# Designing a minibinder against a mycobacterial NTF2 family protein

The target is a nuclear transport factor 2 family protein from an unclassified Mycobacterium.

Target sequence: MSDLLSEDQRQVTEATRGVITAAYTAAKASDMARITEILDPDVVLHEAASLGNGGVHRGIQNVLQAMAYVFETFDMAKLTVDDIVVDRELAVGLVNLVFRDREGGCSVAEVWRVHDGRIVEVRPFYWDTAAIIGAAS

Starting binder: GLLIVLFDKENNLLFNVTLDDDEDIEEVLKKVDEESKKLILKALDEFKKGKGLTYRDENGFRAVVREIR

A model of the two together, with the target as the first chain:
């Protein structure tokens, strides 16, 4: 499939991969300042509705607030990335998050859109949101 | 306008400030403590000089400047 892309499309694809790799590196290091640098001013986060930070968050300020929930829930130093699949400005990260204050974690497929070297959209698909919200009594 | 976001040395989000294109920076920063004000002003100076989006002081505190619409 990559052999069907033009040279310009391949360059965009590799630029997107670089941005998302930087985002996961920053997230693993809890480097919110670096994340703030790579977010588009009009970025949109579509967070799973059932989570404490669920819903649509627009703009750098709102997205940073929503990400705080994730950083408080998971031990980001234990983030692992299985793969990043990229096609032009669209990326999917296949990642594993580990809970900060309890056993276990959650697999996530995170869909990213990048434009002009900045993240414009993020939509995480969690394997098991019930585990995240702590449905245990 | 501009968005300035402050982080402590442990990467905790402290607060942010918005500066609209026609706002007086002294008025916007009136309520900000002197150490944060110093950091914000330095970060803005470096941003305007094209030196980058983030300024980090000697104590590890950071201010990130971003254009917003």
């Amino acid at each position: 499939m990559s052999d069907l892309l033009s040279e310009d499309q391949r360059q965009v694809t590799e630029a997107t991969r670089g941005v998302i790799t930087a985002a996961y590196t920053a997230a693993k290091a809890s480097d919110m300042a670096r994340i703030t640098e790579i977010l588009d001013p009009d970025v949109v986060l579509h967070e799973a509705a059932s989570l404490g930070n669920g819903g649509v968050h627009r703009g750098i300020q709102n997205v940073l607030q929503a990400m705080a929930y994730v950083f408080e829930t998971f031990d980001m130093a234990k983030l692992t990335v299985d793969d990043i699949v990229v096609d032009r400005e669209l990326a999917v990260g296949l990642v594993n998050l580990v809970f900060r204050d309890r056993e276990g974690g959650c697999s996530v497929a995170e869909v990213w859109r990048v434009h002009d070297g900045r993240i414009v959209e993020v939509r995480p698909f969690y394997w098991d949101t019930a585990a995240i919200i702590g449905a245990a009594s | 306008g501009l968005l300035i976001v402050l982080f402590d040395k442990e990467n905790n989000l402290l607060f942010n400030v918005t500066l609209d294109d026609d706002e007086d920076i002294e008025e916007v920063l009136k309520k900000v403590d002197e150490e944060s004000k110093k950091l914000i002003l330095k970060a803005l100076d470096e941003f305007k000089k094209g030196k980058g989006l983030t300024y980090r002081d000697e104590n590890g505190f950071r201010a990130v400047v971003r254009e917003i619409r």

Every structure and binding effect here is a computer prediction rather than a measurement.

## The contacts around target D31 and A33

Candidate 1 tries K48R and R62K on the starting binder. K48, on helix 2, has no lasting target contact, while R62, on strand 4, forms a salt bridge with target D31 and rests against A33. Binding rises, per the model. K62 keeps the A33 contact without the salt bridge, and R48 stays out of the interface, so the contacts don't explain the gain. Both swaps carry forward.

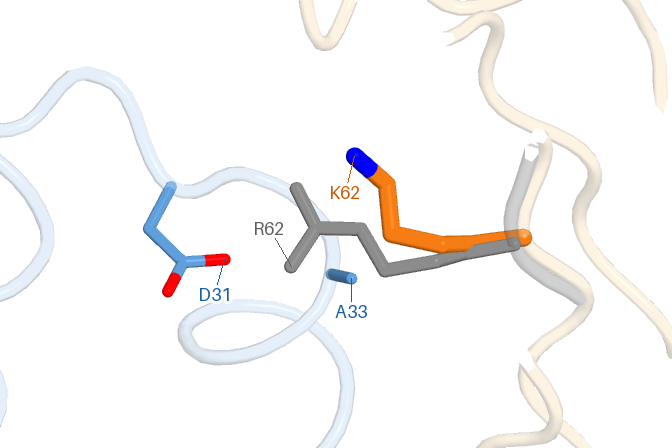
R62K beside target D31 and A33, with the old side chain gray, the new one orange and the target's residues blue. Here and below, any dashes link polar atoms that lie close in one sampled model; the text goes by what most predictions agree on, which may be fewer bonds.

Candidate 2 pairs K62I, at that same A33 contact, with R69I, where the binder's terminal arginine pairs with target D42. This form is predicted to grip less tightly than the best design so far. I62 only grazes target A33, I69 has no steady partner, and binder R66 comes off target I60. Removing two positive charges near acidic target residues is a plausible cost.

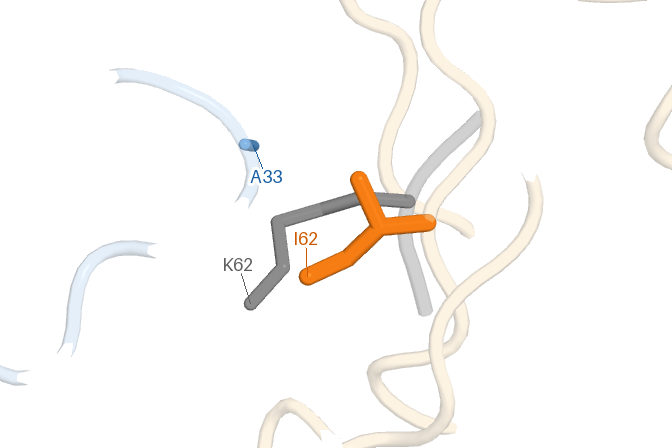
K62I next to target A33.

Candidate 3 combines L13I, D20S, E46R and K51A. Binder L13, in a loop, brushes target Q65, and the other three make no regular contact. With these swaps, binding is likely to be far poorer. I13 settles against target M32 and L64, while binder N11 gains contact with target D31 but loses its hydrogen bond to the S30 backbone. That bond may matter more than the added packing, though four swaps blur the cause.

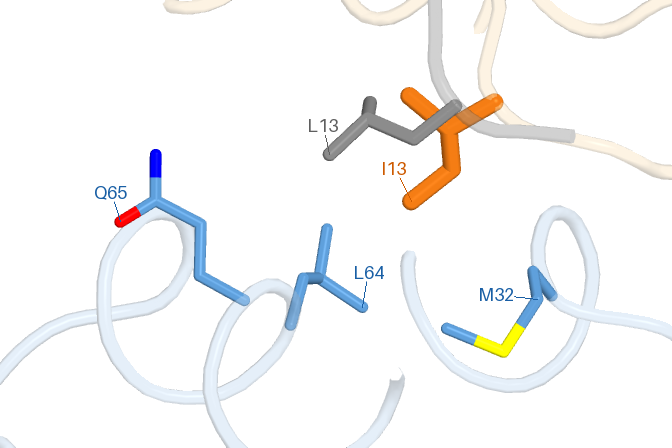
L13I with target M32, L64 and Q65.

## The sheet against the target's helices

Candidate 4 makes V64K and E67A on strand 4. V64 sits against target A33 and T36, and E67 just reaches target P41. Affinity is estimated to be far lower than that of the best design so far, and the model finds no reliable bound arrangement. A long, charged lysine probably fits badly where valine covered a small, largely nonpolar patch.

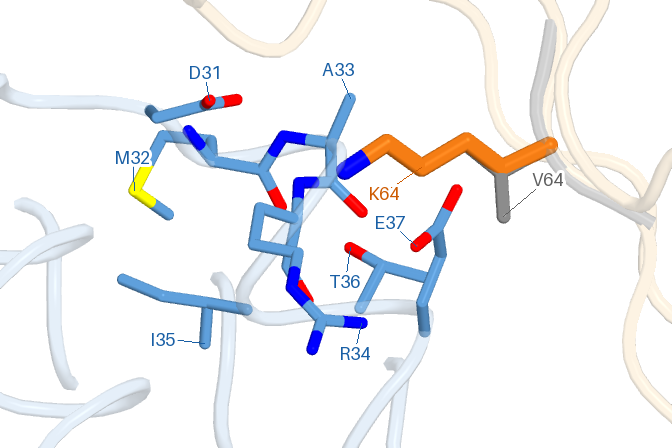
V64K overlaid on the earlier pose, with target residues D31 through E37.

Candidate 5 brings F7Y, L13I and T18V. F7, on strand 1, lies against target M32 and A33, while L13 and strand 2's T18 skim target Q65 and Q61, respectively. This variant is modelled to bind less tightly than the best design so far. Y7 keeps the ring's packing and adds a hydrogen bond to target T36, while I13 and V18 graze target L64 and Q61. Elsewhere, binder N11 meets target M32, binder R56 pairs with target D31, and binder R66 leaves target I60. These mixed changes offer no clear reason for the decline.

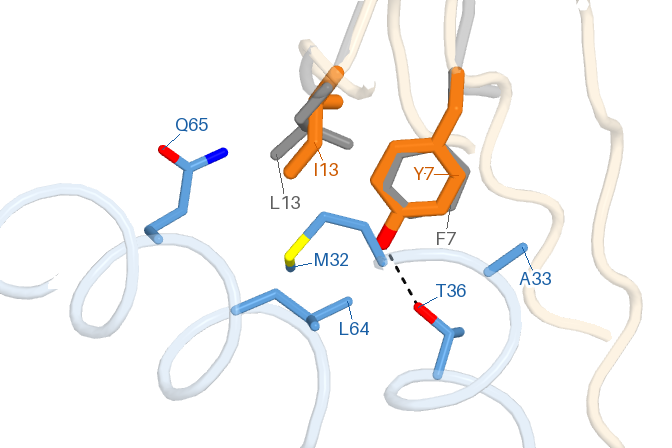
F7Y and L13I among target M32, A33, T36, L64 and Q65.

Candidate 6 tries L3P and E67K. L3, on strand 1, leans on target I60 and Q61, and E67 lies at the edge of target P41. Predicted binding drops sharply, with no dependable placement of the binder. Proline lacks a backbone NH and tends to disrupt strands, making it the likelier culprit, though the charge reversal could contribute.

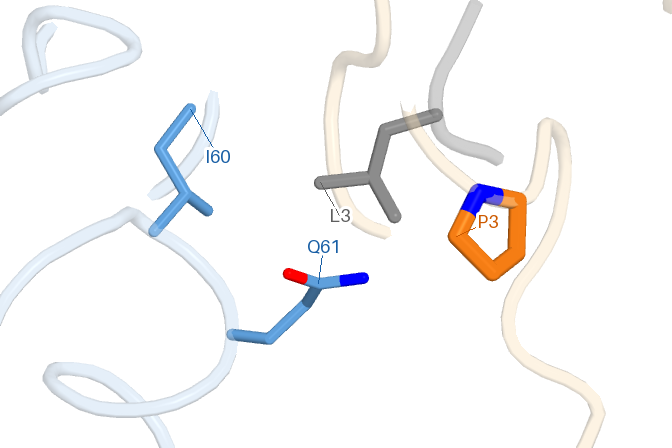
L3P overlaid on the earlier pose, beside target I60 and Q61.

Candidate 7 has T54H and K62Y. T54, on strand 3, hydrogen bonds to target E37, and K62 touches target A33. This form is expected to hold the target far more loosely, and its docking is uncertain. Two rings may be hard to accommodate against this helix, and histidine may not reproduce the geometry of threonine's hydrogen bond.

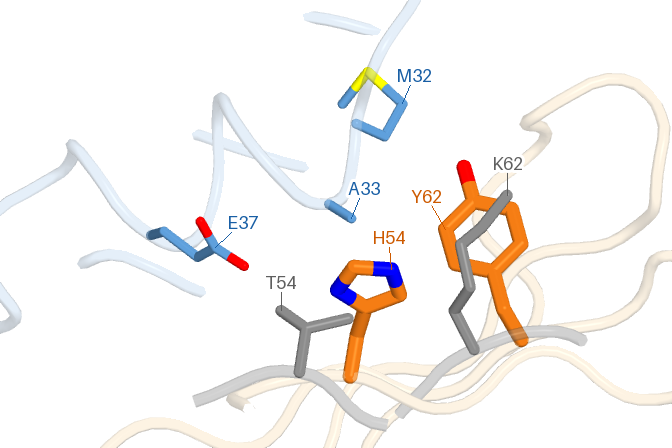
T54H and K62Y with target M32, A33 and E37.

Candidate 8 combines L3I, F7Y, L13V and R69L. On the target, the old residues contact I60 and Q61, M32 and A33, Q65 (faintly) and D42, in that order. If these swaps are made, binding is likely to be much poorer. No trustworthy complex emerges. Leucine cannot keep the D42 salt bridge, which is one possible cause among several.

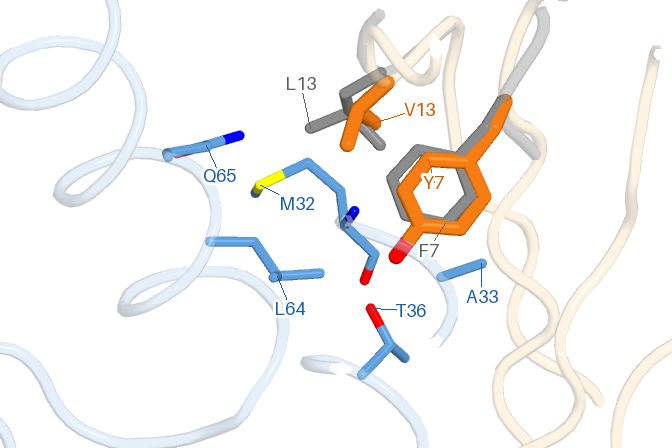
F7Y and L13V overlaid on the earlier pose, near target M32, A33, T36, L64 and Q65.

## The edge near target E37 and P41

Candidate 9 carries L13F, T54M and R69L, replacing a light touch on target Q65, the hydrogen bond to target E37 and the salt bridge to target D42. Estimated affinity is far below that of the best design so far, and the binder has no well-defined position. Trading two polar partners for nonpolar side chains probably suits the target's carboxylates poorly.

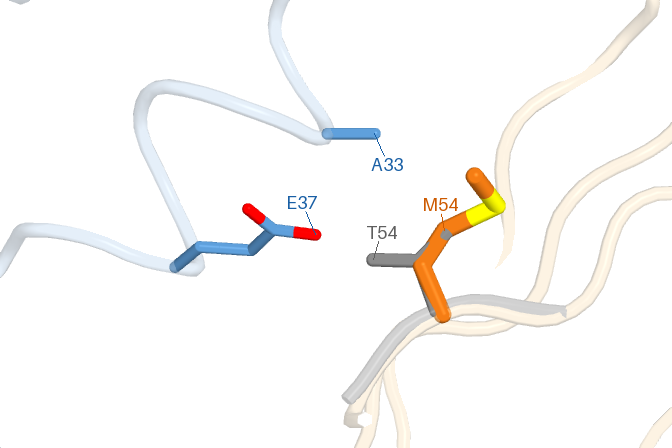
T54M overlaid on the earlier pose, beside target A33 and E37.

Candidate 10 makes L53Y, T54H and E67W. Binder L53, in a loop, rests on target E37 while T54 hydrogen bonds to it, and E67 grazes target P41. This variant is computed to bind far less tightly, without a convincing docked structure. Three larger rings may crowd this edge, and once again the threonine hydroxyl is gone.

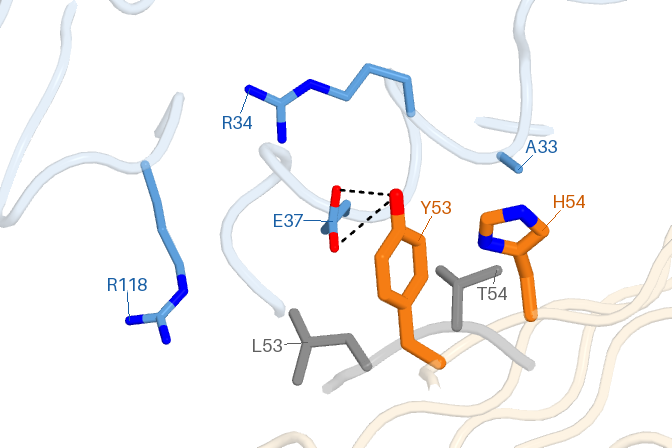
L53Y and T54H with target A33, R34, E37 and R118.

Candidate 11 tries E67L and I68H at the end of strand 4, where both residues only brush target P41. Binding falls steeply in the model, which cannot settle on a pose. Such light contacts hardly explain the loss. The swaps might instead disturb the strand that presents binder V64 and R66.

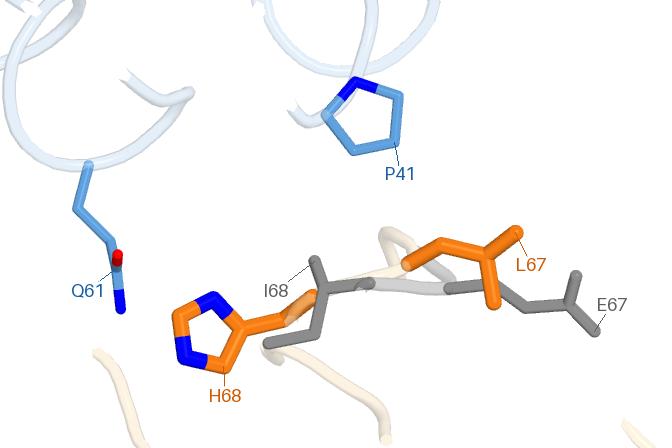
E67L and I68H overlaid on the earlier pose, with target P41 and Q61.

## The strands and loop near target M32

Candidate 12 applies N11S and R56E to the best design so far, still candidate 1. Binder N11, in a loop, touches target S30 and hydrogen bonds to its backbone, while R56, on strand 3, has no steady partner. This form is predicted to grip more tightly. S11 keeps the backbone bond and now nestles against target M32, and E56 makes no lasting contact. The shorter serine may let the loop fit better, though the charge reversal could also help. Both swaps are kept.

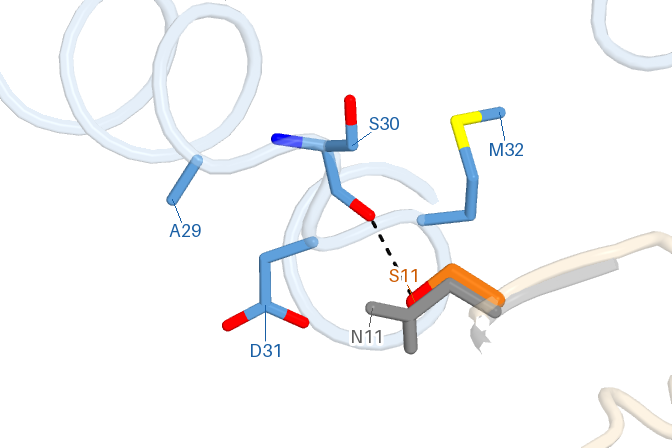
N11S beside target A29, S30, D31 and M32.

Candidate 13 adds F7Y, F15V, T18V and D24E. F7 now contacts target M32, A33 and T36, and T18 skims target Q61. F15 on strand 2 and D24 on helix 1 have no consistent contact. With these swaps, binding is likely to be better. Y7 hydrogen bonds to target T36 while its ring stays on M32 and A33, and V18 still only skims Q61. Binder S11 gains a bond to the target M32 backbone, binder L13 presses on target Q65, and binder N16 uses its backbone to bond to target Q61. Packing is lost between binder V5 and target T36, and between binder R66 and target I60.

The added hydrogen bonds plausibly outweigh those losses. However, the tyrosine made the same bond in candidate 5, so it guarantees nothing alone. All four swaps carry forward.

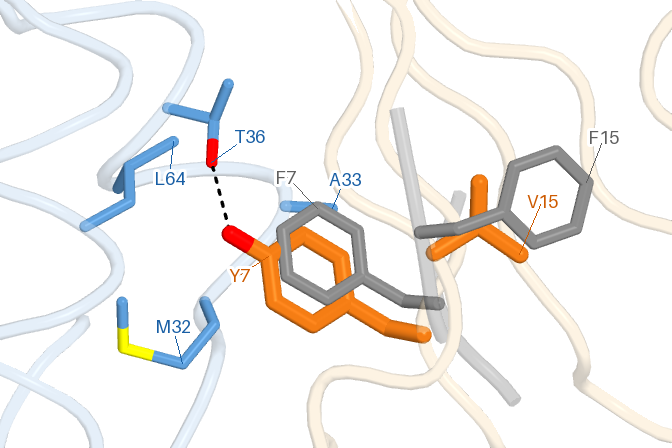
F7Y and F15V with target M32, A33, T36 and L64.

Candidate 14 puts K9P and L13I into the binder's loop. K9 has no steady contact, and L13 lies against target Q65. Affinity is estimated to be much lower than that of the best design so far. I13 shifts to target L64, and P9 remains outside the interface. That small change explains little, but proline may strain the loop that positions binder S11.

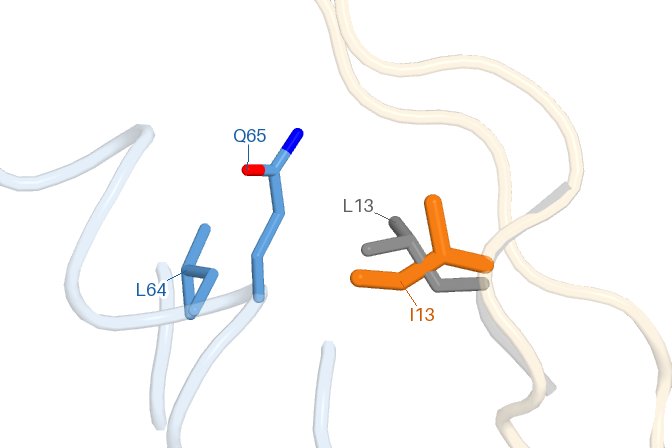
L13I near target L64 and Q65.

Candidate 15 makes S11H and V18S. S11 bonds to the backbones of target S30 and M32 and touches M32, while V18 grazes target Q61. This variant is modelled to bind far less tightly. H11 keeps the S30 bond and rests on that residue but gives up both M32 interactions. S18 still grazes Q61, and binder L13 gains target L64. Histidine may be too bulky for the niche that serine occupies.

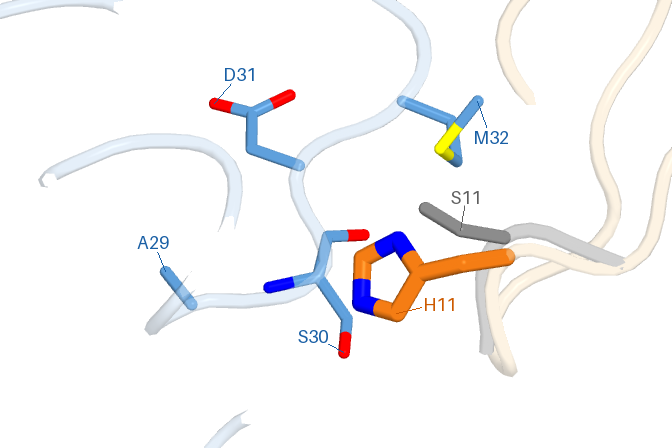
S11H beside target A29, S30, D31 and M32.

## Strand 2 and strand 4

Candidate 16 tries V17N and R66W. V17, on strand 2, just reaches target Q61. R66, on strand 4, hydrogen bonds to the backbones of target T36, E37 and L39, despite lying near the positive target R118. Predicted binding plunges, and no credible pose remains. Arginine can donate to several carbonyls at a helix end, which tryptophan cannot, and that loss probably outweighs any relief from charge repulsion.

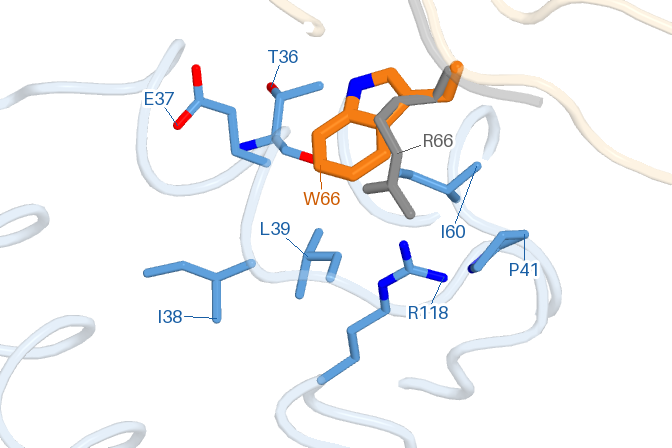
R66W overlaid on the earlier pose, with target T36, E37, L39 and R118.

Candidate 17 pairs N16L with V64Q. N16, on strand 2, both contacts and hydrogen bonds to target Q61, and V64 covers target A33 and T36. This form is expected to grip far more weakly, and its placement is unresolved. Each swap looks like a chemical mismatch, since leucine removes side-chain hydrogen bonding and glutamine brings a longer, polar group onto a small packing surface.

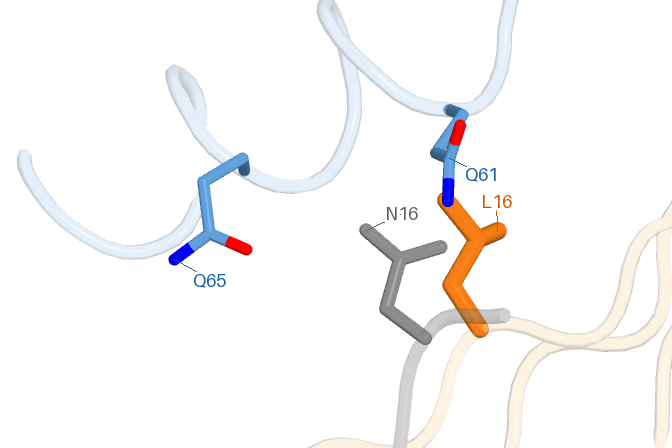
N16L overlaid on the earlier pose, near target Q61 and Q65.

Candidate 18 combines L13I, V17E and L39V. L13 sits on target Q65, V17 brushes target Q61, and the binder's own L39, on helix 2, has no lasting target contact. If these swaps are made, binding is likely to improve. I13 now spans target L64 and Q65, while E17 stays marginal and V39 makes no steady contact. Binder V18 settles onto target Q61 as binder L3 leaves it, and binder S11 loses its bond to the target M32 backbone. Broader packing on the Q61 helix may help, but L13I also appears in three losing candidates, so any benefit seems to depend on context. All three swaps are kept.

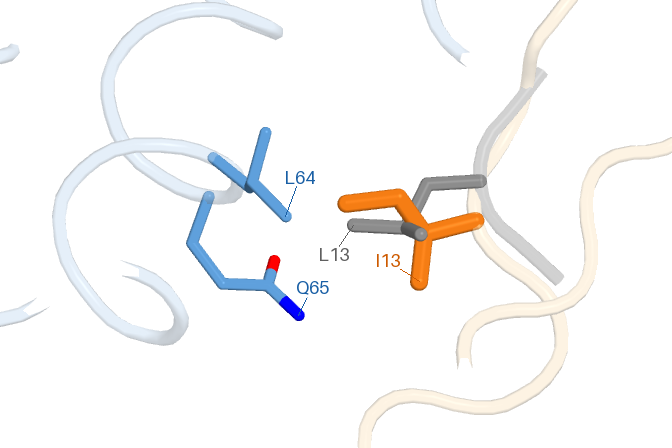
L13I with target L64 and Q65.

Candidate 19 makes Y7N, N16A, V64I and R66K. Y7 engages target M32, A33 and T36, N16 holds target Q61, and V64 covers target A33 and T36. R66 bonds to the backbones of target T36 and L39 and touches P41. Estimated affinity is far lower than that of the best design so far, with no reliable complex. Losing the aromatic ring and the position 16 amide probably strips too much from the interface, so the two conservative swaps cannot be judged separately.

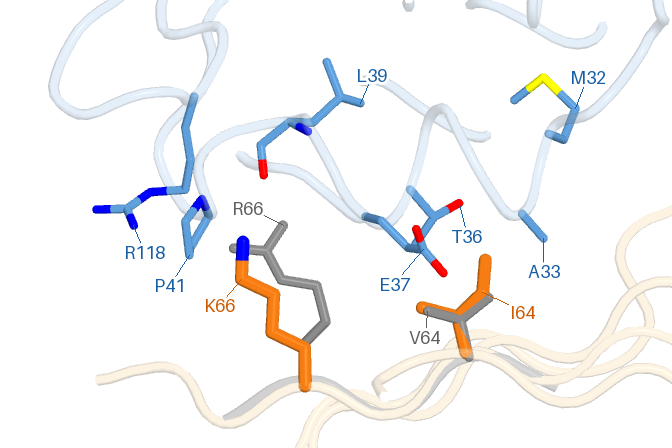
R66K and V64I overlaid on the earlier pose, with target A33, T36, L39 and P41.

## The whole interface

The overall best is candidate 18, which has a confidently modelled interface and is predicted to do far better than the start. It carries F7Y, N11S, L13I, F15V, V17E, T18V, D24E, L39V, K48R, R56E and R62K.

Final binder: GLLIVLYDKESNILVNEVLDDDEEIEEVLKKVDEESKKVILKALDEFRKGKGLTYEDENGFKAVVREIR

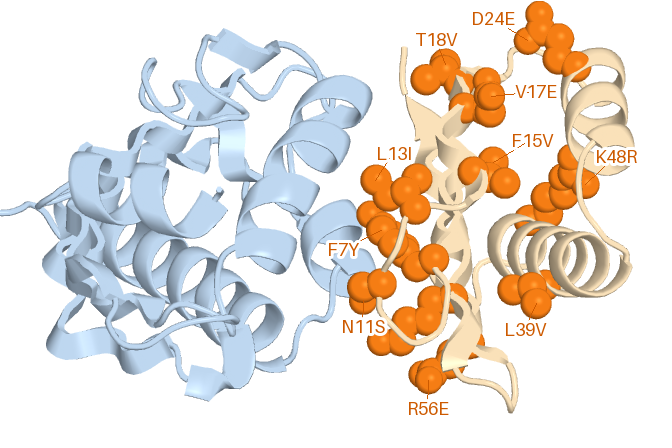
The final complex, with the target pale blue, the binder pale orange and side chains that differ from the start as orange spheres.

The predictions favor a sheet that lays mostly compact, nonpolar side chains across two target helices. Binder V5 and V64 cover target T36, with V64 also on A33. Binder L3, I13 and V18 meet target I60, L64 and Q65, and Q61, respectively. Position 7 suits an aromatic ring over target M32 and A33, and tyrosine adds a bond to T36. Combinations matter, because all three swaps that lose together in candidate 5 end up in the best design.

Around that packing, the models favor a small polar residue at binder position 11 for the target S30 backbone, asparagine at 16 for target Q61, and threonine at 54, beside L53, for target E37. They also favor arginine at 66 for the target T36 and L39 backbones, and lysine at 62, which pairs with target D31 in the final model. Binder I68 rests on target P41, and every candidate that replaces it, E67 or R69 fares worse.

No swap is tested alone, so these preferences are inferences. With that caveat, the predictions argue against proline in strand 1 or the following loop, bulky rings at binder positions 11, 54 and 62, long polar side chains at 64, and giving up the side-chain hydrogen bonding at 16, 54 and 66.